Interviewer: The target is a Nudix hydrolase family protein from Bacillales: MEFWQGASAVCVNDQRQLLMVKQGTPEEVKTWALPGGGKNKDETIEECCVREVWEETGYIARAIRELHVKHTQIEPFRVQVHYILIEIVGGNINIQDPDDLLSEWNG

The starting antibody Fv, with heavy (HC) and light (LC) chains each numbered sequentially, is: VH: QVQLQQSGAEVKKPGESLKISCKGSGYSFTDHWIGWVRQMPGKGLEWMGIILPDNNDIRYSPSFQGQVTISADKSISTAYMQWSSLKASDTAMYYCARNKPYRLGGIKIPSISLFAIWGQGTMVTVSS VL: DIQMTQSPSTLSASVGDRVTITCRASQSIDDLLAWYQQKPGKAPKLLIYQTSELQSGVPSRFSGSESGTEFTLTISSLQPDDFATYYCQQTYTSPLTFGQGTKLEIK

Predicted starting complex, target first:
Amino acid sequence: MEFWQGASAVCVNDQRQLLMVKQGTPEEVKTWALPGGGKNKDETIEECCVREVWEETGYIARAIRELHVKHTQIEPFRVQVHYILIEIVGGNINIQDPDDLLSEWNG
Amino acid sequence: QVQLQQSGAEVKKPGESLKISCKGSGYSFTDHWIGWVRQMPGKGLEWMGIILPDNNDIRYSPSFQGQVTISADKSISTAYMQWSSLKASDTAMYYCARNKPYRLGGIKIPSISLFAIWGQGTMVTVSS
Amino acid sequence: DIQMTQSPSTLSASVGDRVTITCRASQSIDDLLAWYQQKPGKAPKLLIYQTSELQSGVPSRFSGSESGTEFTLTISSLQPDDFATYYCQQTYTSPLTFGQGTKLEIK
Repeated sequence: MEFWQGASAVCVNDQRQLLMVKQGTPEEVKTWALPGGGKNKDETIEECCVREVWEETGYIARAIRELHVKHTQIEPFRVQVHYILIEIVGGNINIQDPDDLLSEWNG
Repeated sequence: QVQLQQSGAEVKKPGESLKISCKGSGYSFTDHWIGWVRQMPGKGLEWMGIILPDNNDIRYSPSFQGQVTISADKSISTAYMQWSSLKASDTAMYYCARNKPYRLGGIKIPSISLFAIWGQGTMVTVSS
Repeated sequence: DIQMTQSPSTLSASVGDRVTITCRASQSIDDLLAWYQQKPGKAPKLLIYQTSELQSGVPSRFSGSESGTEFTLTISSLQPDDFATYYCQQTYTSPLTFGQGTKLEIK
């Protein structure tokens, strides 16, 4: 049984909405979910979280603190998913208004 | 469209070798687990083992460890099951199936999980 | 190994009936339980995964639930297409064992 670690980003705006992305493989129906993904070998879990937010949204984030760790077993892995509170500190995708980011937000 | 195409039915005698195939198309072959399931005539489904072609990670059910060989050839997107010496008790339908990755929220975990996509099956008959 | 025990082995029912099929795990498997339908001469078809999630294209008359280590597949109003053999499978740990099957026959 191998360890598999990942991070999910929790970012809440002033209107108490969550930052979310529409995800799915080409053969799946895409659904809204928290930004996140699996940790690479040479990064911390916080770096993983920030990287996944960048890759999926184009926003630059700063990790604030860990909120929760979900533990489960899903063959062949022992799974840990870290839920990390973040804040948006910048971005390189057409950010004209921080509230426009909320078109990807669900609350 | 995602498909698994299995090789045709086989009629064999005890002691003969056999290699059956499962060709995947319409998806990234190396990124998904391919599992093998046996169904003896009139019986239920038995999980035999599974392979991840990317790194040749192969896992066998204890009941089948040492009884069969699972392998894959990435260059032709094909998984195999192989017997070195068939027995009459190997008479069965053999299915290959591709996993459905587990999703925990927005995170895709490359787990061995459910079989959403199945081959059509290969009937193997072993008799004197 | 985790044993999956289905009951009943055979069930006779009429079109329009509400039927339930149960599957008991020999230990906790979290929610990692699938249900498959199989018709003679055909490959199994995934119906439900993660206890209660309907696979795409599966009619809403199929549903799944759990209580502890006992899992239930329910068909709310049987249709002629539903007469088949049903299998549960745990996907929690290797070997990924199936139940022995429940044959649903026309009365």

Designer: Every structure here is a computed model, and every binding outcome a prediction rather than a measurement.

Interviewer: In which direction do HC Gly106 to Asp, Ile107 to Val and Ser111 to Gly, with LC Leu96 to Pro, push binding?

Designer: Downward, in the prediction, so the start remains our reference. HC Gly106 only grazes the target, whereas Asp packs against target Ala33 and Leu34 and hydrogen-bonds to Gly36's backbone. HC Val107 loses target Gly36, HC Gly111 loosens contact with target Ile74, and LC position 96 makes no lasting contact either way. Target Glu75 gains a backbone hydrogen bond but loses its links to HC Arg59 and LC Thr93. Burying an aspartate may be costly, though no swap is isolated.

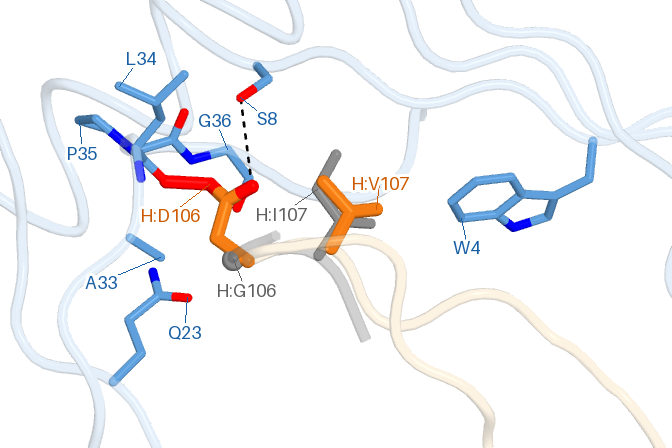
HC Ile107 to Val and Gly106 to Asp near target Trp4, Ala33, Leu34 and Gly36, with old side chains gray, new ones orange and target residues blue. Each close-up shows one of several predicted models, with close polar atoms joined by dashes; the text goes by what most predictions agree on, which may be fewer bonds.

Interviewer: Would HC Lys108 to Asn with LC Leu32 to Thr make binding worse or better?

Designer: Neither, as modelled, and the reference stays. HC position 108 just brushes target Trp4 with either residue. The smaller LC Thr32 gives up leucine's packing on target Ile74, and HC Arg103 loses its salt bridge to target Glu28. Both contacts appear dispensable here.

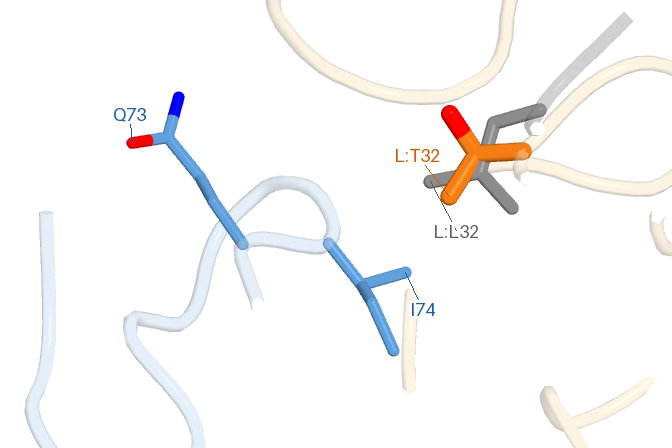
LC Leu32 to Thr beside target Gln73 and Ile74.

Interviewer: With HC Tyr102 to Arg and Leu104 to Arg, would you call the binder stronger or weaker?

Designer: Far weaker, by prediction, with no reliable bound arrangement. In the reference, HC Tyr102 rests on target Ile74, and HC Leu104 on target Lys70 and Val81. Two positive charges probably suit this largely hydrophobic patch poorly, especially beside a lysine.

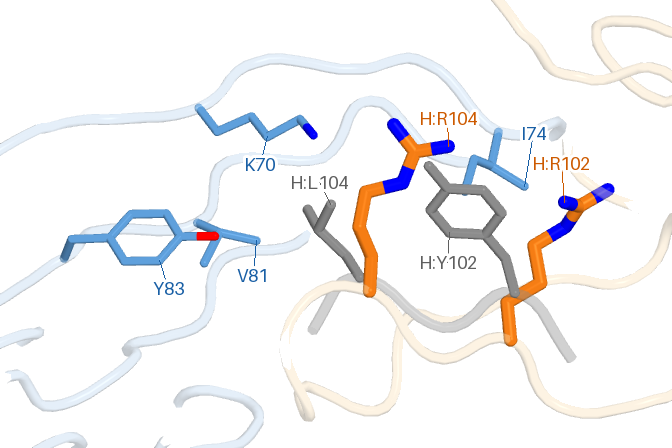
HC Leu104 to Arg and Tyr102 to Arg, with target Lys70, Ile74, Val81 and Tyr83.

Interviewer: Summarise the consequence of HC Ser111 to Phe with LC Leu96 to Met.

Designer: Greatly reduced predicted binding, and the complex becomes uncertain. The small HC Ser111 sits against target Ile74, while LC Leu96 has no stable target contact. I suspect a phenyl ring cannot fit at 111, but the swaps come together.

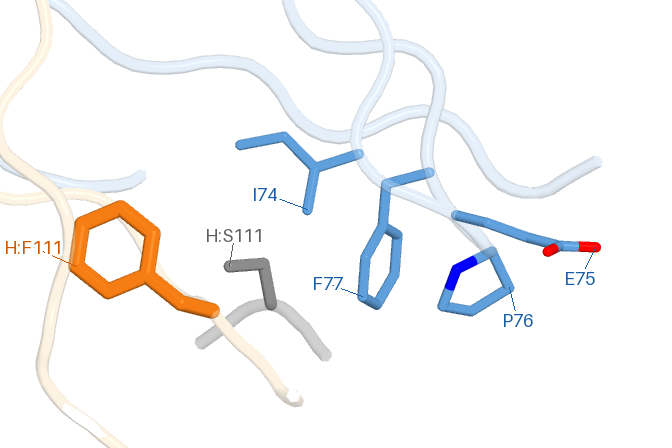
HC Ser111 to Phe, with target Ile74, Glu75, Pro76 and Phe77.

Interviewer: Compared with the reference, does HC Tyr102 to Arg alone improve binding?

Designer: No, predicted binding declines. Arginine still lies against target Ile74, so the contacts don't explain it; a ring may cover that hydrocarbon side chain better than a flexible, charged one does. The drop is smaller than with both arginines, suggesting HC Arg104 adds its own penalty.

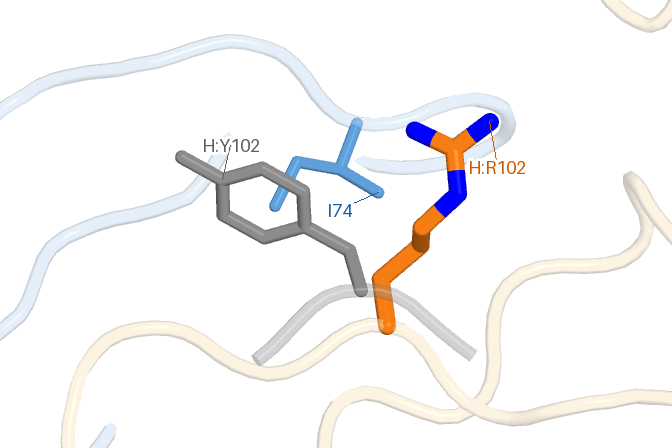
HC Tyr102 to Arg beside target Ile74.

Interviewer: Rate LC Ser94 to His as a modification.

Designer: Harmful, the prediction says. Histidine keeps serine's packing on target Glu75 and adds a hydrogen bond through its own backbone. However, HC Arg59 loses its salt bridge to Glu75, and HC Leu104 loses target Val81. The larger ring may disturb the fit.

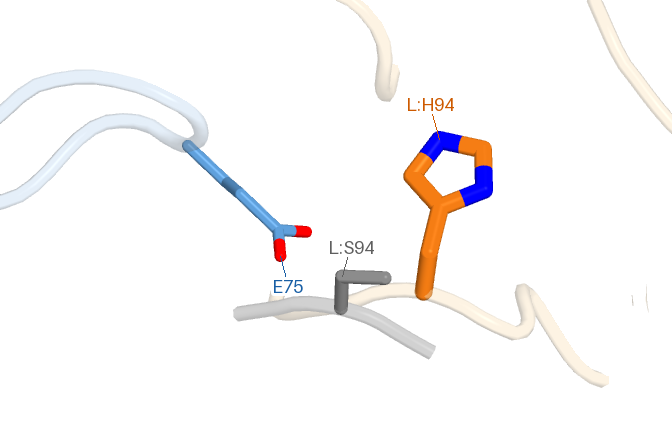
LC Ser94 to His beside target Glu75.

Interviewer: Which way do HC Trp33 to Ile, Ile109 to Pro and Pro110 to Phe, with LC Asp30 to Glu, move binding?

Designer: Sharply downward in the model, which finds no dependable placement. In the reference, HC Ile109 and Pro110 cover target Trp4 and Phe77, HC Trp33 skims target Pro76, and LC Asp30 hydrogen-bonds to target Thr72. Shifting a rigid proline could reshape CDR-H3, the heavy chain's main binding loop, though any of these swaps might contribute.

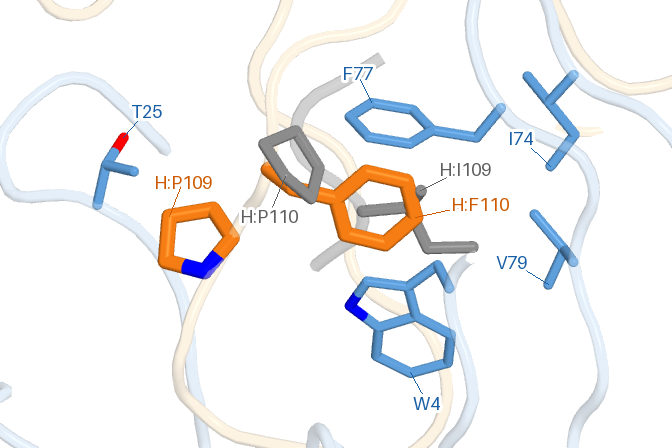
HC Pro110 to Phe and Ile109 to Pro, with target Trp4, Ile74, Phe77 and Val79.

Interviewer: Would HC Ser111 to Gly with LC Thr91 to Ser make binding worse or better?

Designer: Better, as predicted, and this design becomes the reference. Glycine trades serine's packing on target Ile74 for light contact along Ile74 to Phe77, while LC position 91 has no firm contact before or after. HC Ile109 now reaches target Ile74, HC Ile107 reaches target Ser8, and LC Asp30 forms a salt bridge with target Lys70, although LC Thr93 releases target Glu75. Removing a side chain may let the loop settle, but the credit belongs to the pair.

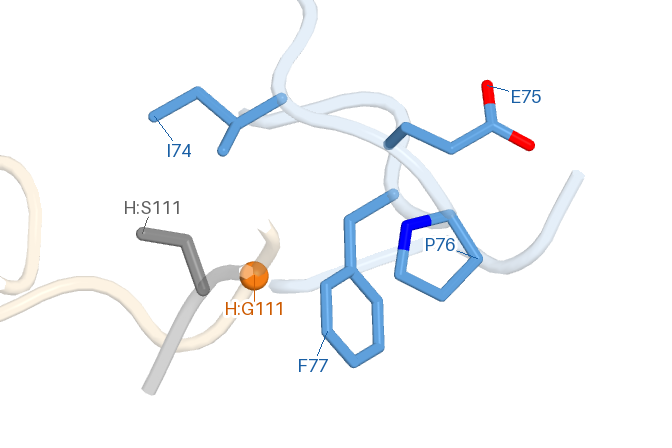
HC Ser111 to Gly alongside target Ile74, Glu75, Pro76 and Phe77.

Interviewer: Does HC Tyr102 to Trp with LC Ser94 to Thr give a stronger or weaker binder?

Designer: Neither; predicted binding is comparable, so neither swap is kept. Tryptophan extends from target Ile74 to Thr72, and threonine adds hydrogen bonds to target Glu75. Meanwhile, HC Ile107 loses target Ser8 and HC Ile109 loses target Ile74, so gains and losses may cancel.

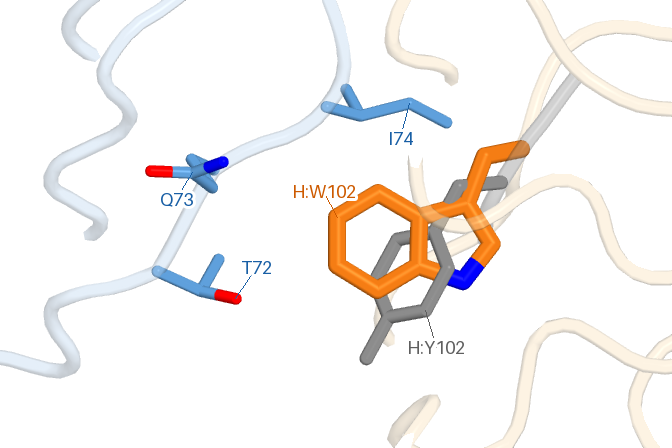
HC Tyr102 to Trp beside target Thr72, Gln73 and Ile74.

Interviewer: Summarise the effect of HC Ile109 to Trp with LC Ser56 to Val.

Designer: Much reduced binding is expected, and no convincing complex emerges. HC Ile109 nestles among target Trp4, Ile74 and Val79, whereas LC Ser56 only grazes target Val29. Overfilling that hydrophobic space with tryptophan seems the likelier cause.

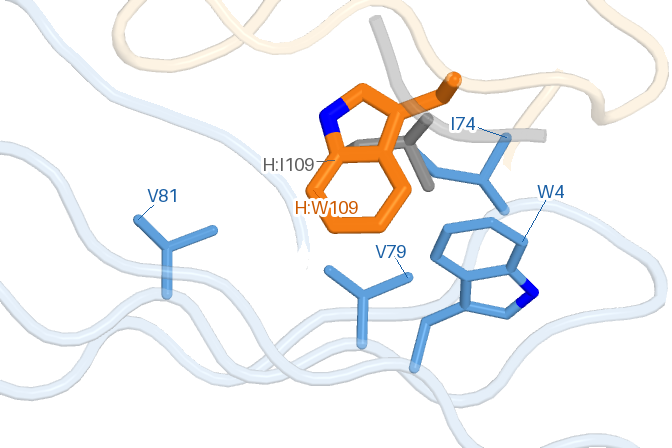
HC Ile109 to Trp, with target Trp4, Ile74, Val79 and Val81.

Interviewer: Does LC Ser94 to Asn improve on the reference?

Designer: No, predicted binding is on a par, and serine stays. Asparagine leans on target Glu75 just as serine does, so this spot seems to accept another compact polar residue.

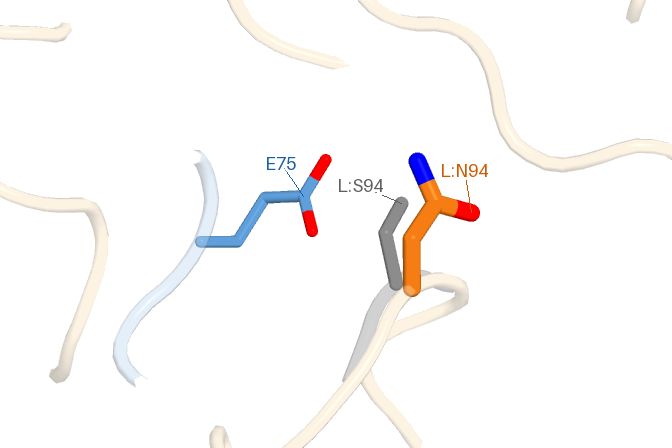
LC Ser94 to Asn beside target Glu75.

Interviewer: How do you rate HC Ile107 to Val alone?

Designer: Beneficial, according to the model, making this the new reference. Valine keeps isoleucine's contacts with target Trp4, Ser8, Gly36, Gly37 and Val81, and HC Lys100 gains a salt bridge to target Glu28. With one carbon fewer, valine may fit more comfortably against the target's glycine stretch. It also suggests valine wasn't the problem in the first design, although the background differs.

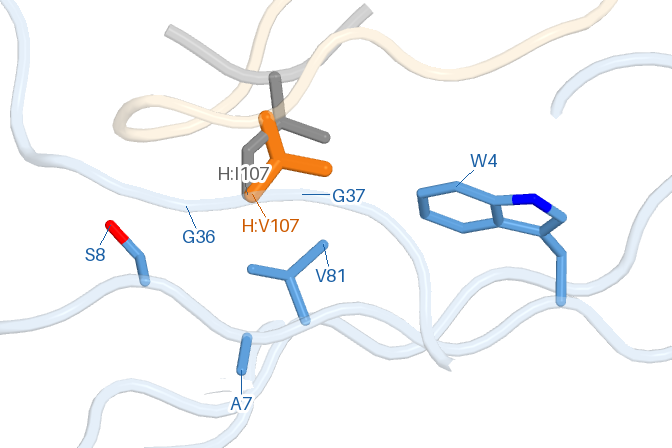
HC Ile107 to Val among target Trp4, Ser8, Gly36, Gly37 and Val81.

Interviewer: Where does HC Tyr27 to Ser push binding?

Designer: Nowhere; the prediction stays put, as does the reference. This CDR-H1 tyrosine has no persistent contact, while serine hydrogen-bonds to target Glu27. The salt bridges from HC Lys100 and LC Asp30 to the target disappear, perhaps offsetting that gain.

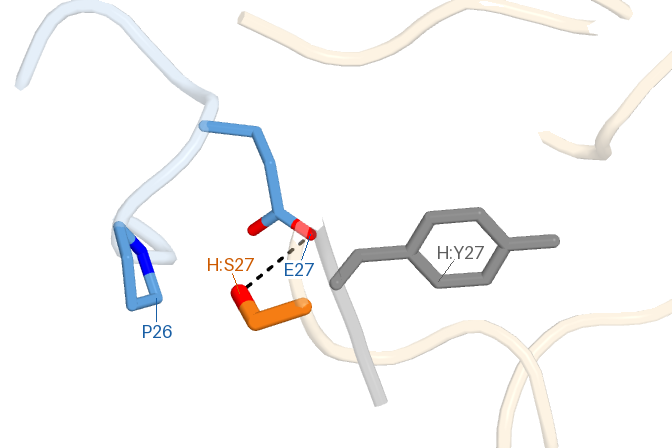
HC Tyr27 to Ser near target Pro26 and Glu27.

Interviewer: Would HC Tyr102 to His, Leu104 to Ile and Ile112 to Met, with LC Thr93 to Glu, be worse or better?

Designer: Better for predicted binding, and all four enter the reference. The HC swaps preserve their contacts: His102 with target Ile74, Ile104 with target Lys70 and Val81, and Met112 with target Glu75, including a bond between backbones. LC Glu93 loses threonine's hydrogen bond to target Gln73, but LC Ser94's backbone now bonds to target Glu75, and HC Trp33 settles on target Pro76. A subtly better fit is plausible, with no single swap identifiable as the cause.

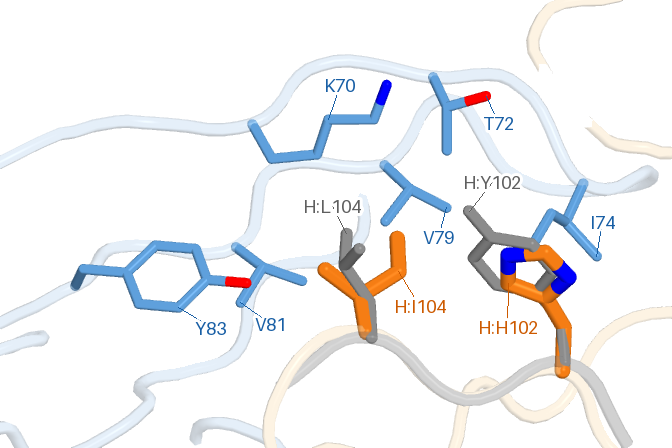
HC Leu104 to Ile and Tyr102 to His, with target Lys70, Ile74 and Val81.

Interviewer: Stronger or weaker with HC Gly106 to Ser and LC Ser94 to Arg?

Designer: Weaker, as computed. HC Gly106's backbone hydrogen-bonds to target Ser8 and Gln23; serine instead bonds to target Leu34's backbone and presses on Gln23, Pro35 and Gly36. HC Gly105 also loses its bond to target Tyr83. LC Arg94 replaces serine's hydrogen bonds to target Glu75 with a salt bridge. Either swap could be responsible, but a side chain at 106 may displace the loop tip.

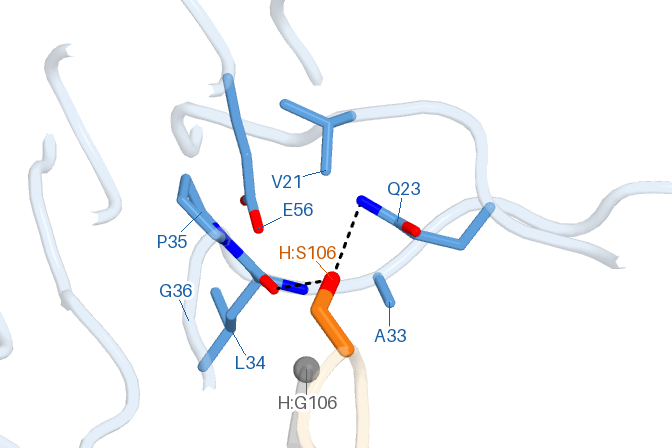
HC Gly106 to Ser among target Gln23, Leu34, Pro35 and Gly36.

Interviewer: Summarise the consequence of HC Lys108 to Pro.

Designer: Essentially unaltered predicted binding, so lysine stays. Lysine skims target Trp4 and Thr25, proline only Trp4, and target Ser8 switches its hydrogen bond from HC Gly106 to Gly105. This side chain seems to contribute little.

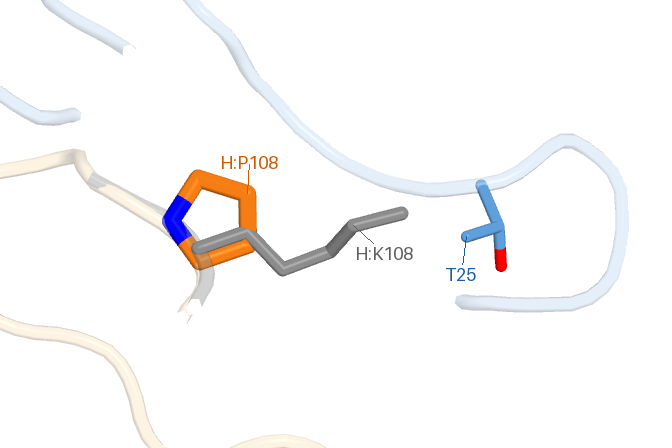
HC Lys108 to Pro near target Thr25.

Interviewer: Does HC Arg103 to Ala with Gly111 to His improve on the reference?

Designer: No, predicted binding declines steeply. Alanine loses arginine's salt bridge to target Glu28. Histidine packs against target Ile74 where glycine barely reaches, and the loop tip's bonds rearrange, losing target Tyr83. Since an earlier design loses that salt bridge without harm, I suspect crowding at 111, as with phenylalanine, though neither is tested alone.

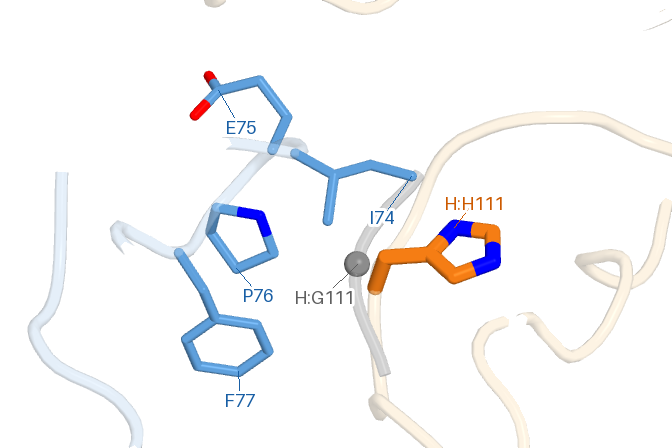
HC Gly111 to His alongside target Ile74, Glu75, Pro76 and Phe77.

Interviewer: Which design is best overall?

Designer: The current reference, predicted to bind far better than the start, with a confidently modelled interface. It carries HC His102, Ile104, Val107, Gly111 and Met112, plus LC Ser91 and Glu93: VH: QVQLQQSGAEVKKPGESLKISCKGSGYSFTDHWIGWVRQMPGKGLEWMGIILPDNNDIRYSPSFQGQVTISADKSISTAYMQWSSLKASDTAMYYCARNKPHRIGGVKIPGMSLFAIWGQGTMVTVSS VL: DIQMTQSPSTLSASVGDRVTITCRASQSIDDLLAWYQQKPGKAPKLLIYQTSELQSGVPSRFSGSESGTEFTLTISSLQPDDFATYYCQQSYESPLTFGQGTKLEIK

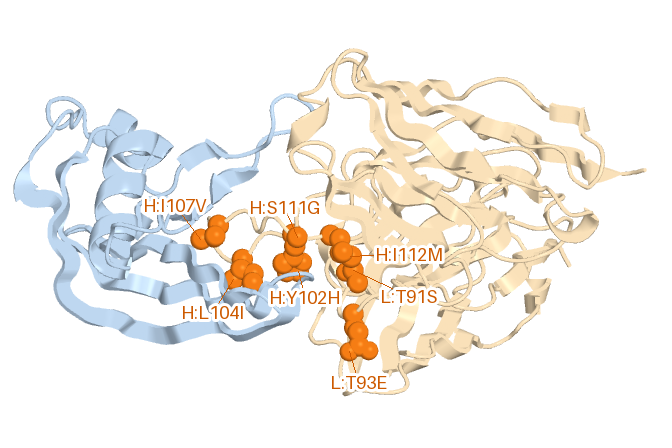
The whole final complex, with the target pale blue, the binder pale orange and side chains that differ from the start as orange spheres.

Interviewer: What does this target want from a binder?

Designer: The predictions favor a closely fitting CDR-H3 with modest hydrophobic side chains: HC Ile104 on target Lys70 and Val81, HC Val107 against target Trp4 and the glycine stretch, and HC Ile109 and Pro110 over target Trp4, Ile74, Phe77 and Val79. They favor a ring at HC 102, glycine at HC 106, where the backbone makes the bonds, and glycine at HC 111.

Target Glu75 is held by HC Met112's backbone and a compact polar residue at LC 94. Around the edge, HC Arg98 and Arg103 pair with target Glu27 and Glu28, and LC Asp30 with target Lys70, while HC 108 tolerates change.

Avoid arginine at HC 102 or 104 and large residues at LC 94. Bulk at HC 109 or 111 and side chains at HC 106 also look risky, though that evidence comes from combined swaps. Extra contacts alone don't reliably improve predicted binding; fit appears to matter more.